Biochemist: A glutamate sits amid hydrophobic residues on the strands of our target, a bacterial START-like domain-containing protein.

The target is: MSEKVKFTLEYEIRSSSKILYNYISQPNGLSEWFADDVKVKDQIFTFIWDDGEEQKAKMLSFKENKAVKFHWVDDEPYTYFELEIVKDELTNDVALVITDFALSENLKDRQMIWNVQIESLLNVIGA

The starting nanobody is: EVQLVESGGGLVQPGGSLTLSCAASGFTSSFSSRAWYRQAPGKKRELVAYILVNGNTDYMDSVKGRFTISRDNAKNSVYLQMNSLRAEDTAVYYCAKVTVVVLYVPNNEADYWGQGTLVTVSS

Here is the predicted structure of the unmutated complex.
Amino acid sequence: MSEKVKFTLEYEIRSSSKILYNYISQPNGLSEWFADDVKVKDQIFTFIWDDGEEQKAKMLSFKENKAVKFHWVDDEPYTYFELEIVKDELTNDVALVITDFALSENLKDRQMIWNVQIESLLNVIGA
Amino acid sequence: EVQLVESGGGLVQPGGSLTLSCAASGFTSSFSSRAWYRQAPGKKRELVAYILVNGNTDYMDSVKGRFTISRDNAKNSVYLQMNSLRAEDTAVYYCAKVTVVVLYVPNNEADYWGQGTLVTVSS
């Protein structure tokens, strides 16, 4: 049985760490780019898309202005996705580092999905 | 435009050490994940080590404990310190700028490549 592999994507984001953190950590922020609607009860985020798809993730951890980590509740226990904000101390450039898991044969599709979602984020924050 | 220029390759005896350097020019390469790949004659190019923008590093199993990747963002440079070199480390070494990193599955996808520097390990 194939196991999912960890992969990392990096995107340059023209935004402050504080603004970006709100978009990756809050339901009203995530609903602007990641999903069409986001509902939260306790630490369980329900992501809803217009095609009727609905998925639940548990927020495993967060670090204010730095990172949020989620686990899709129906996925393999060892998996997660993490959105981490990295600021270059020399240039003040900001990057969003995404860690995710997928089957090896699905890596390109997962990257393409992330690219589309991040493009939506960039449009919302005006970058 | 982004350019990656490797240096530091050469001939070295088994057990010896070399430091490879990769200087980048162009504005987009100063804040990016970087990797070293190598290609031995007749073999596929393989990922040797990477360093992410957040500072996280990893290595292929055969070089763990012997090789160290590092970078100096002020010089827009990445380094590969290679110690305890073995004959099987003989290869052309390429530095690369990467946005997707999967160490356990062969990955020849990089956004930009250098021209390579030859490392030969022989007595």

How do they meet?

Structural biologist: Numbering each chain sequentially, without an antibody scheme, that is target Glu10, which hydrogen bonds to binder Ser33 in CDR1. CDR2 lies alongside, and CDR3 pairs with the backbone of target Thr8. All structures and outcomes here are computed predictions, with nothing measured in a lab.

Biochemist: The first step is Leu103Met in the binder's CDR3. What happens?

Structural biologist: The leucine has no consistent target contact. The variant ranks higher and becomes the working design. Methionine finds no steady partner either, but binder Val101 now packs against target Thr8, so the benefit may be indirect.

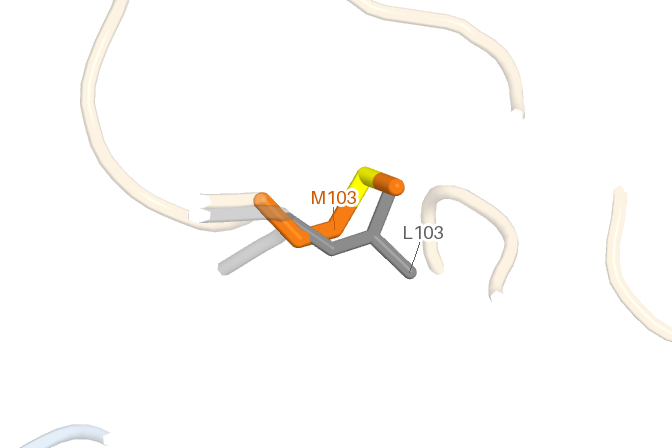
Leu103Met, old side chain gray and new orange, with no target residue (blue in close-ups) near enough to draw. The close-ups each come from a single predicted structure, whose polar contacts are dashed; the description keeps to bonds found in a majority of the models.

Biochemist: What about Val53Leu in CDR2?

Structural biologist: Valine rests against target Glu10 and Val86. The modelled interaction gets weaker, so valine stays. Leucine still touches Glu10 and adds a backbone hydrogen bond to it, but loses Val86, while binder Val101 loses its Thr8 packing. Branching farther from the backbone may fit less well here.

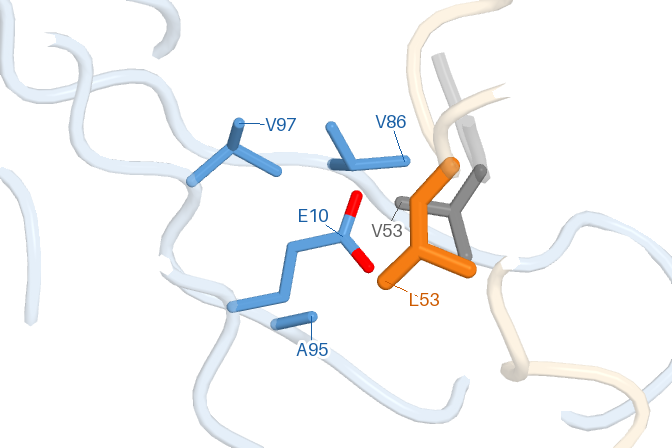
Val53Leu beside target Glu10, Val86, Ala95 and Val97.

Biochemist: And Val100Ala in CDR3?

Structural biologist: This valine sits against target Leu9 and Gln111. The substitution ranks lower and is dropped. Alanine only grazes those residues and Thr8. Binder Val53 gains a backbone hydrogen bond to Glu10, but binder Val101 and Val102 lose their packing with target Thr8 and Phe7, suggesting that this version of the loop needs the support.

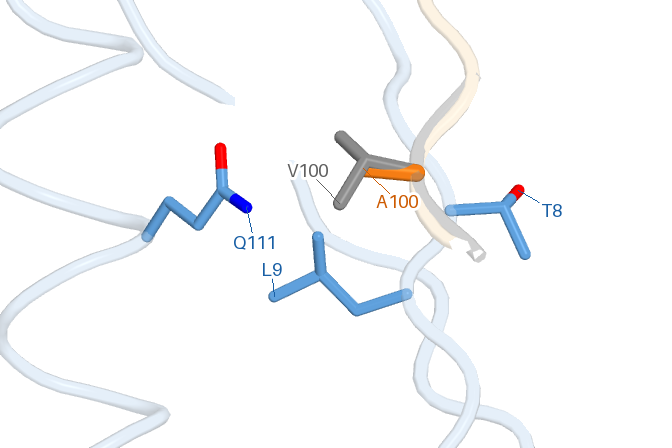
Val100Ala near target Thr8, Leu9 and Gln111.

Biochemist: How does Asn54Leu fare?

Structural biologist: This CDR2 asparagine hydrogen bonds to target Glu84. The variant ranks far lower, with no reliable placement on the target. Leucine's side chain cannot donate that bond, which may explain the drop.

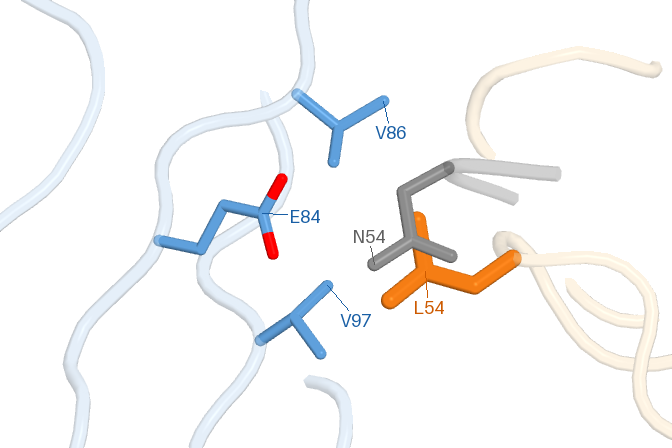
Asn54Leu with target Glu84, Val86 and Val97.

Biochemist: What comes of Ser33Tyr + Asn54Met?

Structural biologist: The original residues hydrogen bond to target Glu10 and Glu84, respectively. The modelled interaction gets much weaker, and the pose becomes uncertain. Tyrosine may be too large and methionine lacks a donor, but their effects cannot be separated.

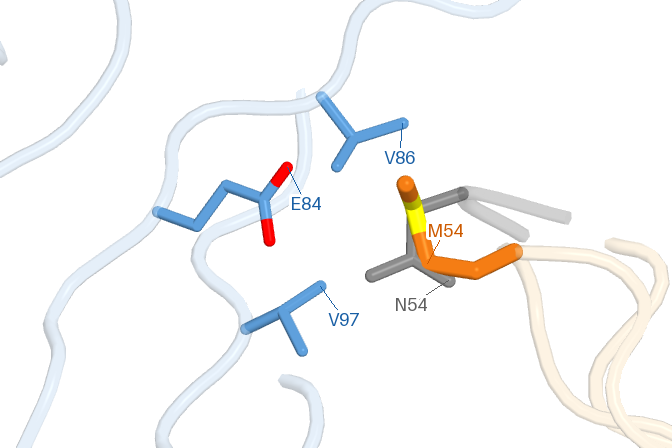
Asn54Met, one of the pair, near target Glu84, Val86 and Val97.

Biochemist: And Phe31Lys in CDR1?

Structural biologist: The ring lies against target Val86, Lys87, Asp88 and Ala95. Lysine ranks far lower, leaving no trustworthy contacts to inspect. Despite the nearby aspartate, a flexible, charged chain probably cannot replace that broad nonpolar surface.

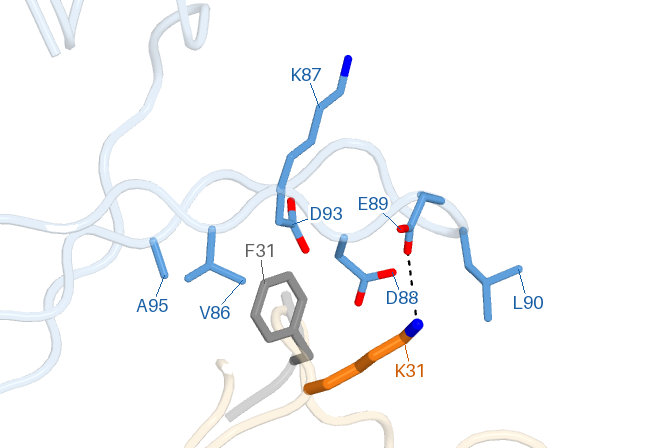
Phe31Lys among target residues including Val86, Lys87, Asp88 and Ala95.

Biochemist: What does Ser30Thr + Ser33Asp do in that loop?

Structural biologist: Ser30 has a backbone hydrogen bond with target Asp93, and Ser33 bonds to Glu10. The pair ranks far below the working design and cannot be placed with confidence. Aspartate could repel Glu10, though threonine may contribute too.

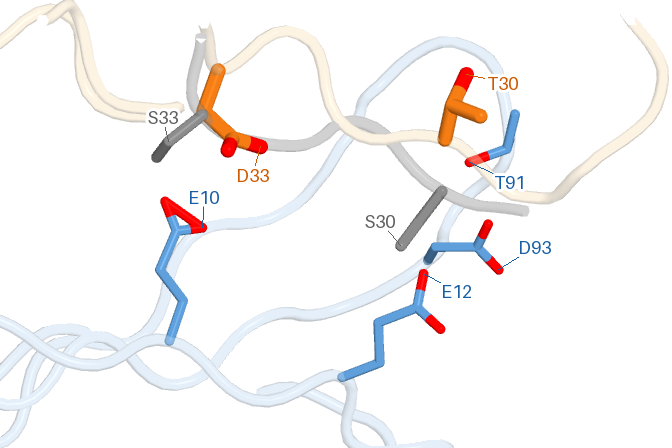
Ser30Thr + Ser33Asp laid onto the earlier design's pose, with target Glu10, Glu12, Thr91 and Asp93.

Biochemist: How about Val101Gln + Tyr104Trp in CDR3?

Structural biologist: Val101 pairs backbone to backbone with target Thr8 and packs against it, while Tyr104 has no steady partner. The modelled interaction gets far weaker, without a dependable pose. Losing valine's preference for strands could matter, as could tryptophan's bulk.

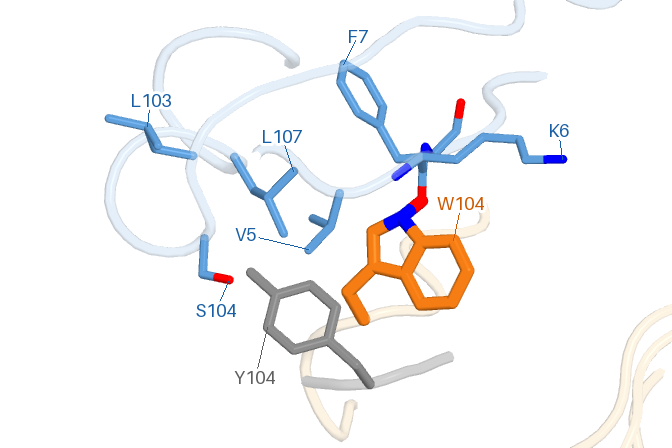
Tyr104Trp, one of the pair, near target residues including Val5, Lys6, Phe7 and Leu107.

Biochemist: And Ser33Lys, opposite the glutamate?

Structural biologist: It replaces the hydroxyl that bonds to target Glu10. The design ranks much lower, and its position is unresolved. Opposite charge is apparently not enough. Every variant replacing Ser33 falls sharply, suggesting a need for something small and polar, though only this step changes it alone.

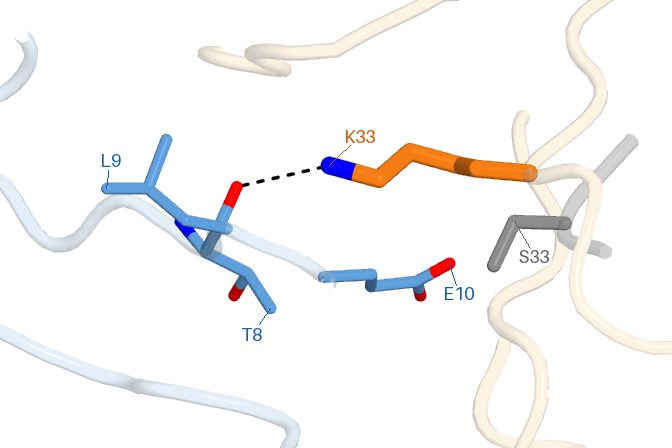
Ser33Lys beside target Thr8, Leu9 and Glu10.

Biochemist: What happens with Ser29Val?

Structural biologist: This CDR1 serine only brushes target Glu12 and Asp93. Valine ranks far lower, with no convincing pose, and such light contacts do not explain why. The working design still carries only Leu103Met.

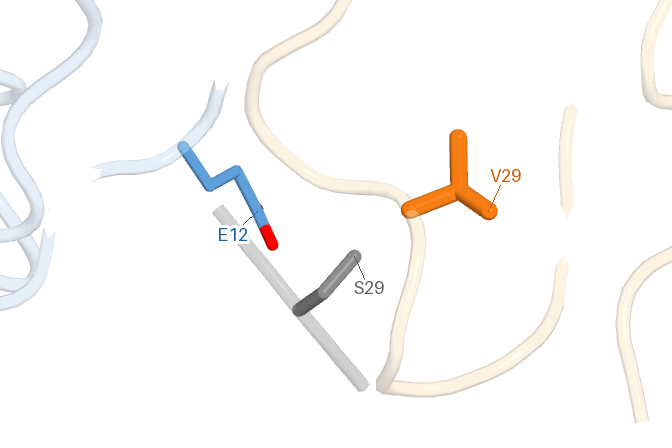
Ser29Val laid onto the earlier design's pose, near target Glu12.

Biochemist: What about Val53Ile + Val102Ser?

Structural biologist: Val53 touches target Glu10 and Val86, and Val102 touches target Phe7 and Leu107. The modelled interaction gets stronger, and both substitutions are kept. Isoleucine retains valine's partners and reaches target Val97. Serine gives up Leu107 but keeps Phe7 and hydrogen bonds to the backbone of target Lys6. Binder Val105 gains contact with target Ser104, while Val101 loses its Thr8 packing. Unlike leucine, isoleucine preserves valine's branching, which may suit this patch, but either substitution could supply the gain.

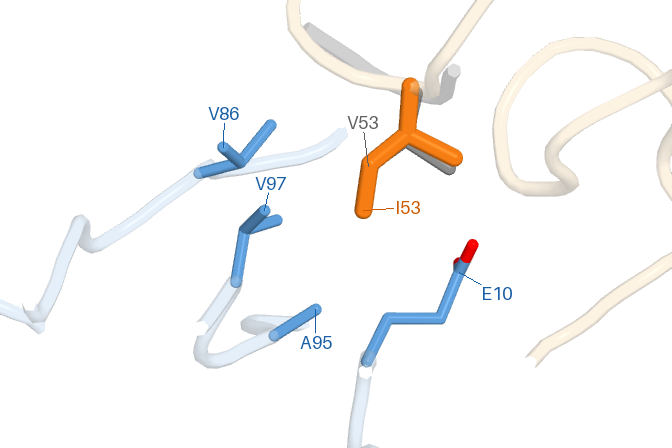
Val53Ile, one of the pair, with target Glu10, Val86, Ala95 and Val97.

Biochemist: And Val100Leu + Tyr104Gln?

Structural biologist: Val100 meets target Leu9 and Gln111, and Tyr104 by now leans on target Val5. This pair ranks higher and joins the working design. Both positions keep their partners, with leucine adding target Phe7 and glutamine a hydrogen bond to the Lys6 backbone. Binder Ser33 also gains a backbone hydrogen bond with Glu10, and binder Val105 reaches Val5. Together they plausibly seat the nanobody better along the strand.

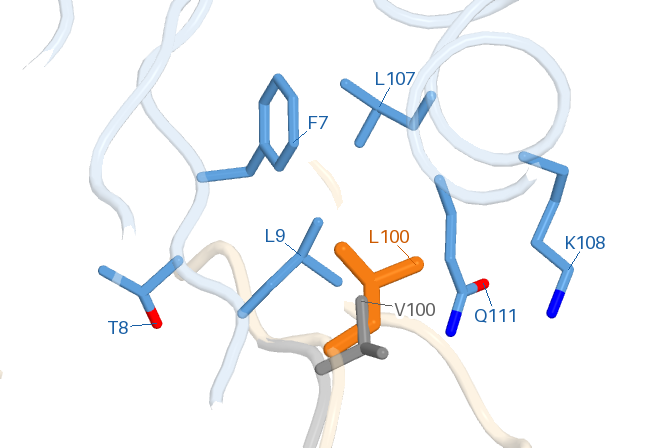
Val100Leu, one of the pair, among target residues including Phe7, Leu9 and Gln111.

Biochemist: What does Leu100Ala do from there?

Structural biologist: Leucine covers target Phe7, Leu9 and Gln111. The ranking is essentially unchanged, and leucine stays. Alanine merely skims Thr8, Leu9 and Gln111, and binder Ser33 loses its backbone bond. Since alanine ranks lower in the earlier loop, the newer bonds to target Lys6 may make this packing dispensable.

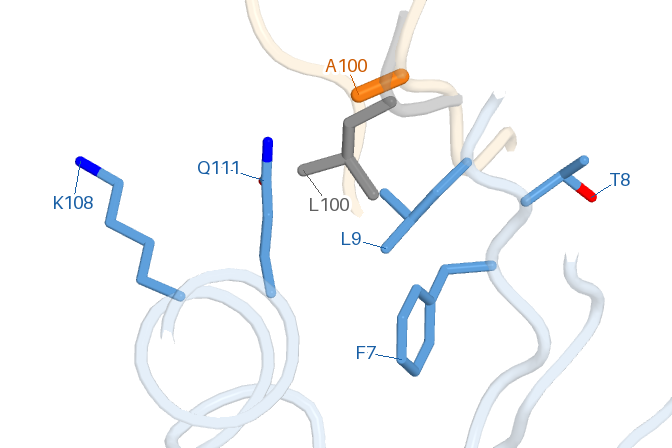
Leu100Ala near target Phe7, Thr8, Leu9, Lys108 and Gln111.

Biochemist: How does Glu109Asp compare?

Structural biologist: This CDR3 glutamate forms a salt bridge with target Lys108. The modelled interaction holds about level, so glutamate remains. Aspartate makes the same bridge, presumably because the flexible lysine accommodates a shorter partner.

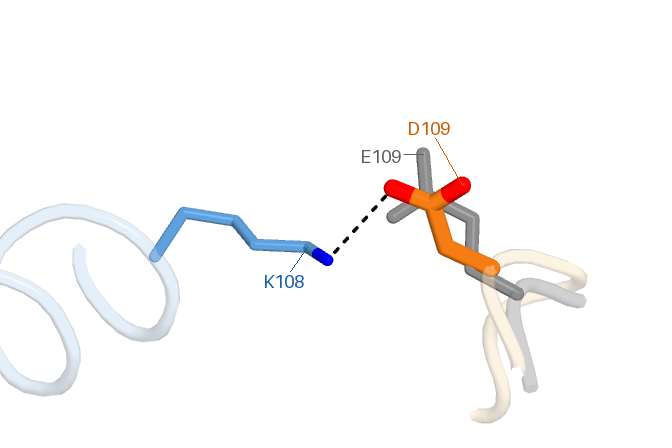
Glu109Asp opposite target Lys108.

Biochemist: And Val105Ser?

Structural biologist: This CDR3 valine contacts target Val5, Ser104 and Leu107. Serine ranks higher and is adopted. It keeps Val5 and Ser104 but loses Leu107. A small polar residue may sit more comfortably between strand and helix, though no new contact accounts for the gain.

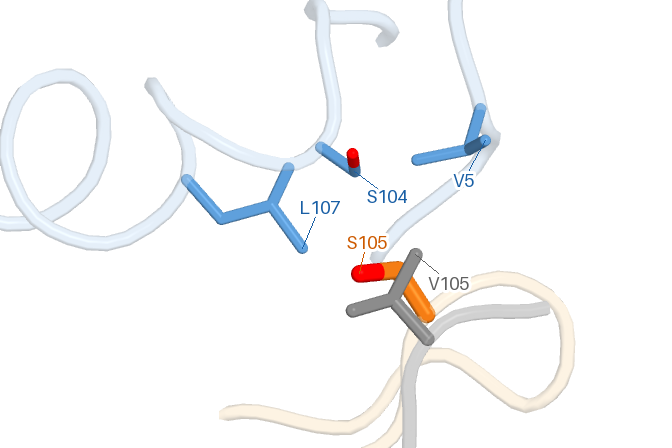
Val105Ser beside target Val5, Ser104 and Leu107.

Biochemist: Which design is best overall?

Structural biologist: The one carrying Val53Ile + Val100Leu + Val102Ser + Leu103Met + Tyr104Gln + Val105Ser. It ranks far higher than the start, and its interface is confidently predicted.

Its sequence is: EVQLVESGGGLVQPGGSLTLSCAASGFTSSFSSRAWYRQAPGKKRELVAYILINGNTDYMDSVKGRFTISRDNAKNSVYLQMNSLRAEDTAVYYCAKVTLVSMQSPNNEADYWGQGTLVTVSS

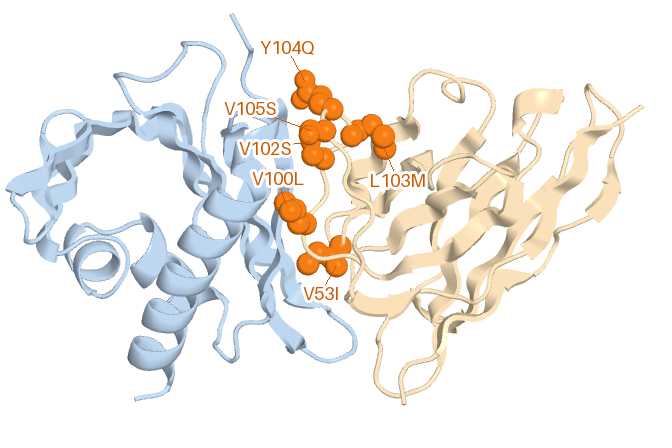
The whole final complex, target pale blue and binder pale orange, with side chains that differ from the start as orange spheres.

Biochemist: So what does this target want from a binder?

Structural biologist: The predictions favor neutral hydrogen bond donors facing its glutamates: binder Ser33 at Glu10 and Asn54 at Glu84. They also favor an aromatic ring at binder position 31, against target Asp88 and Ala95, and a beta-branched hydrophobic residue at 53, against Val86.

In CDR3, they favor backbone pairing of binder Thr99 and Val101 with target Glu10 and Thr8, polar side chains at 102 and 104 reaching the target's Lys6 backbone, and serine at 105. Methionine is preferred to leucine at 103 despite lacking a steady contact. Either acidic residue serves at 109, and the need for bulk at 100 depends on the surrounding loop.

They argue against large or charged residues at binder position 33, hydrophobic ones at 54, lysine at 31, leucine at 53, valine at 29, and glutamine at 101 combined with tryptophan at 104.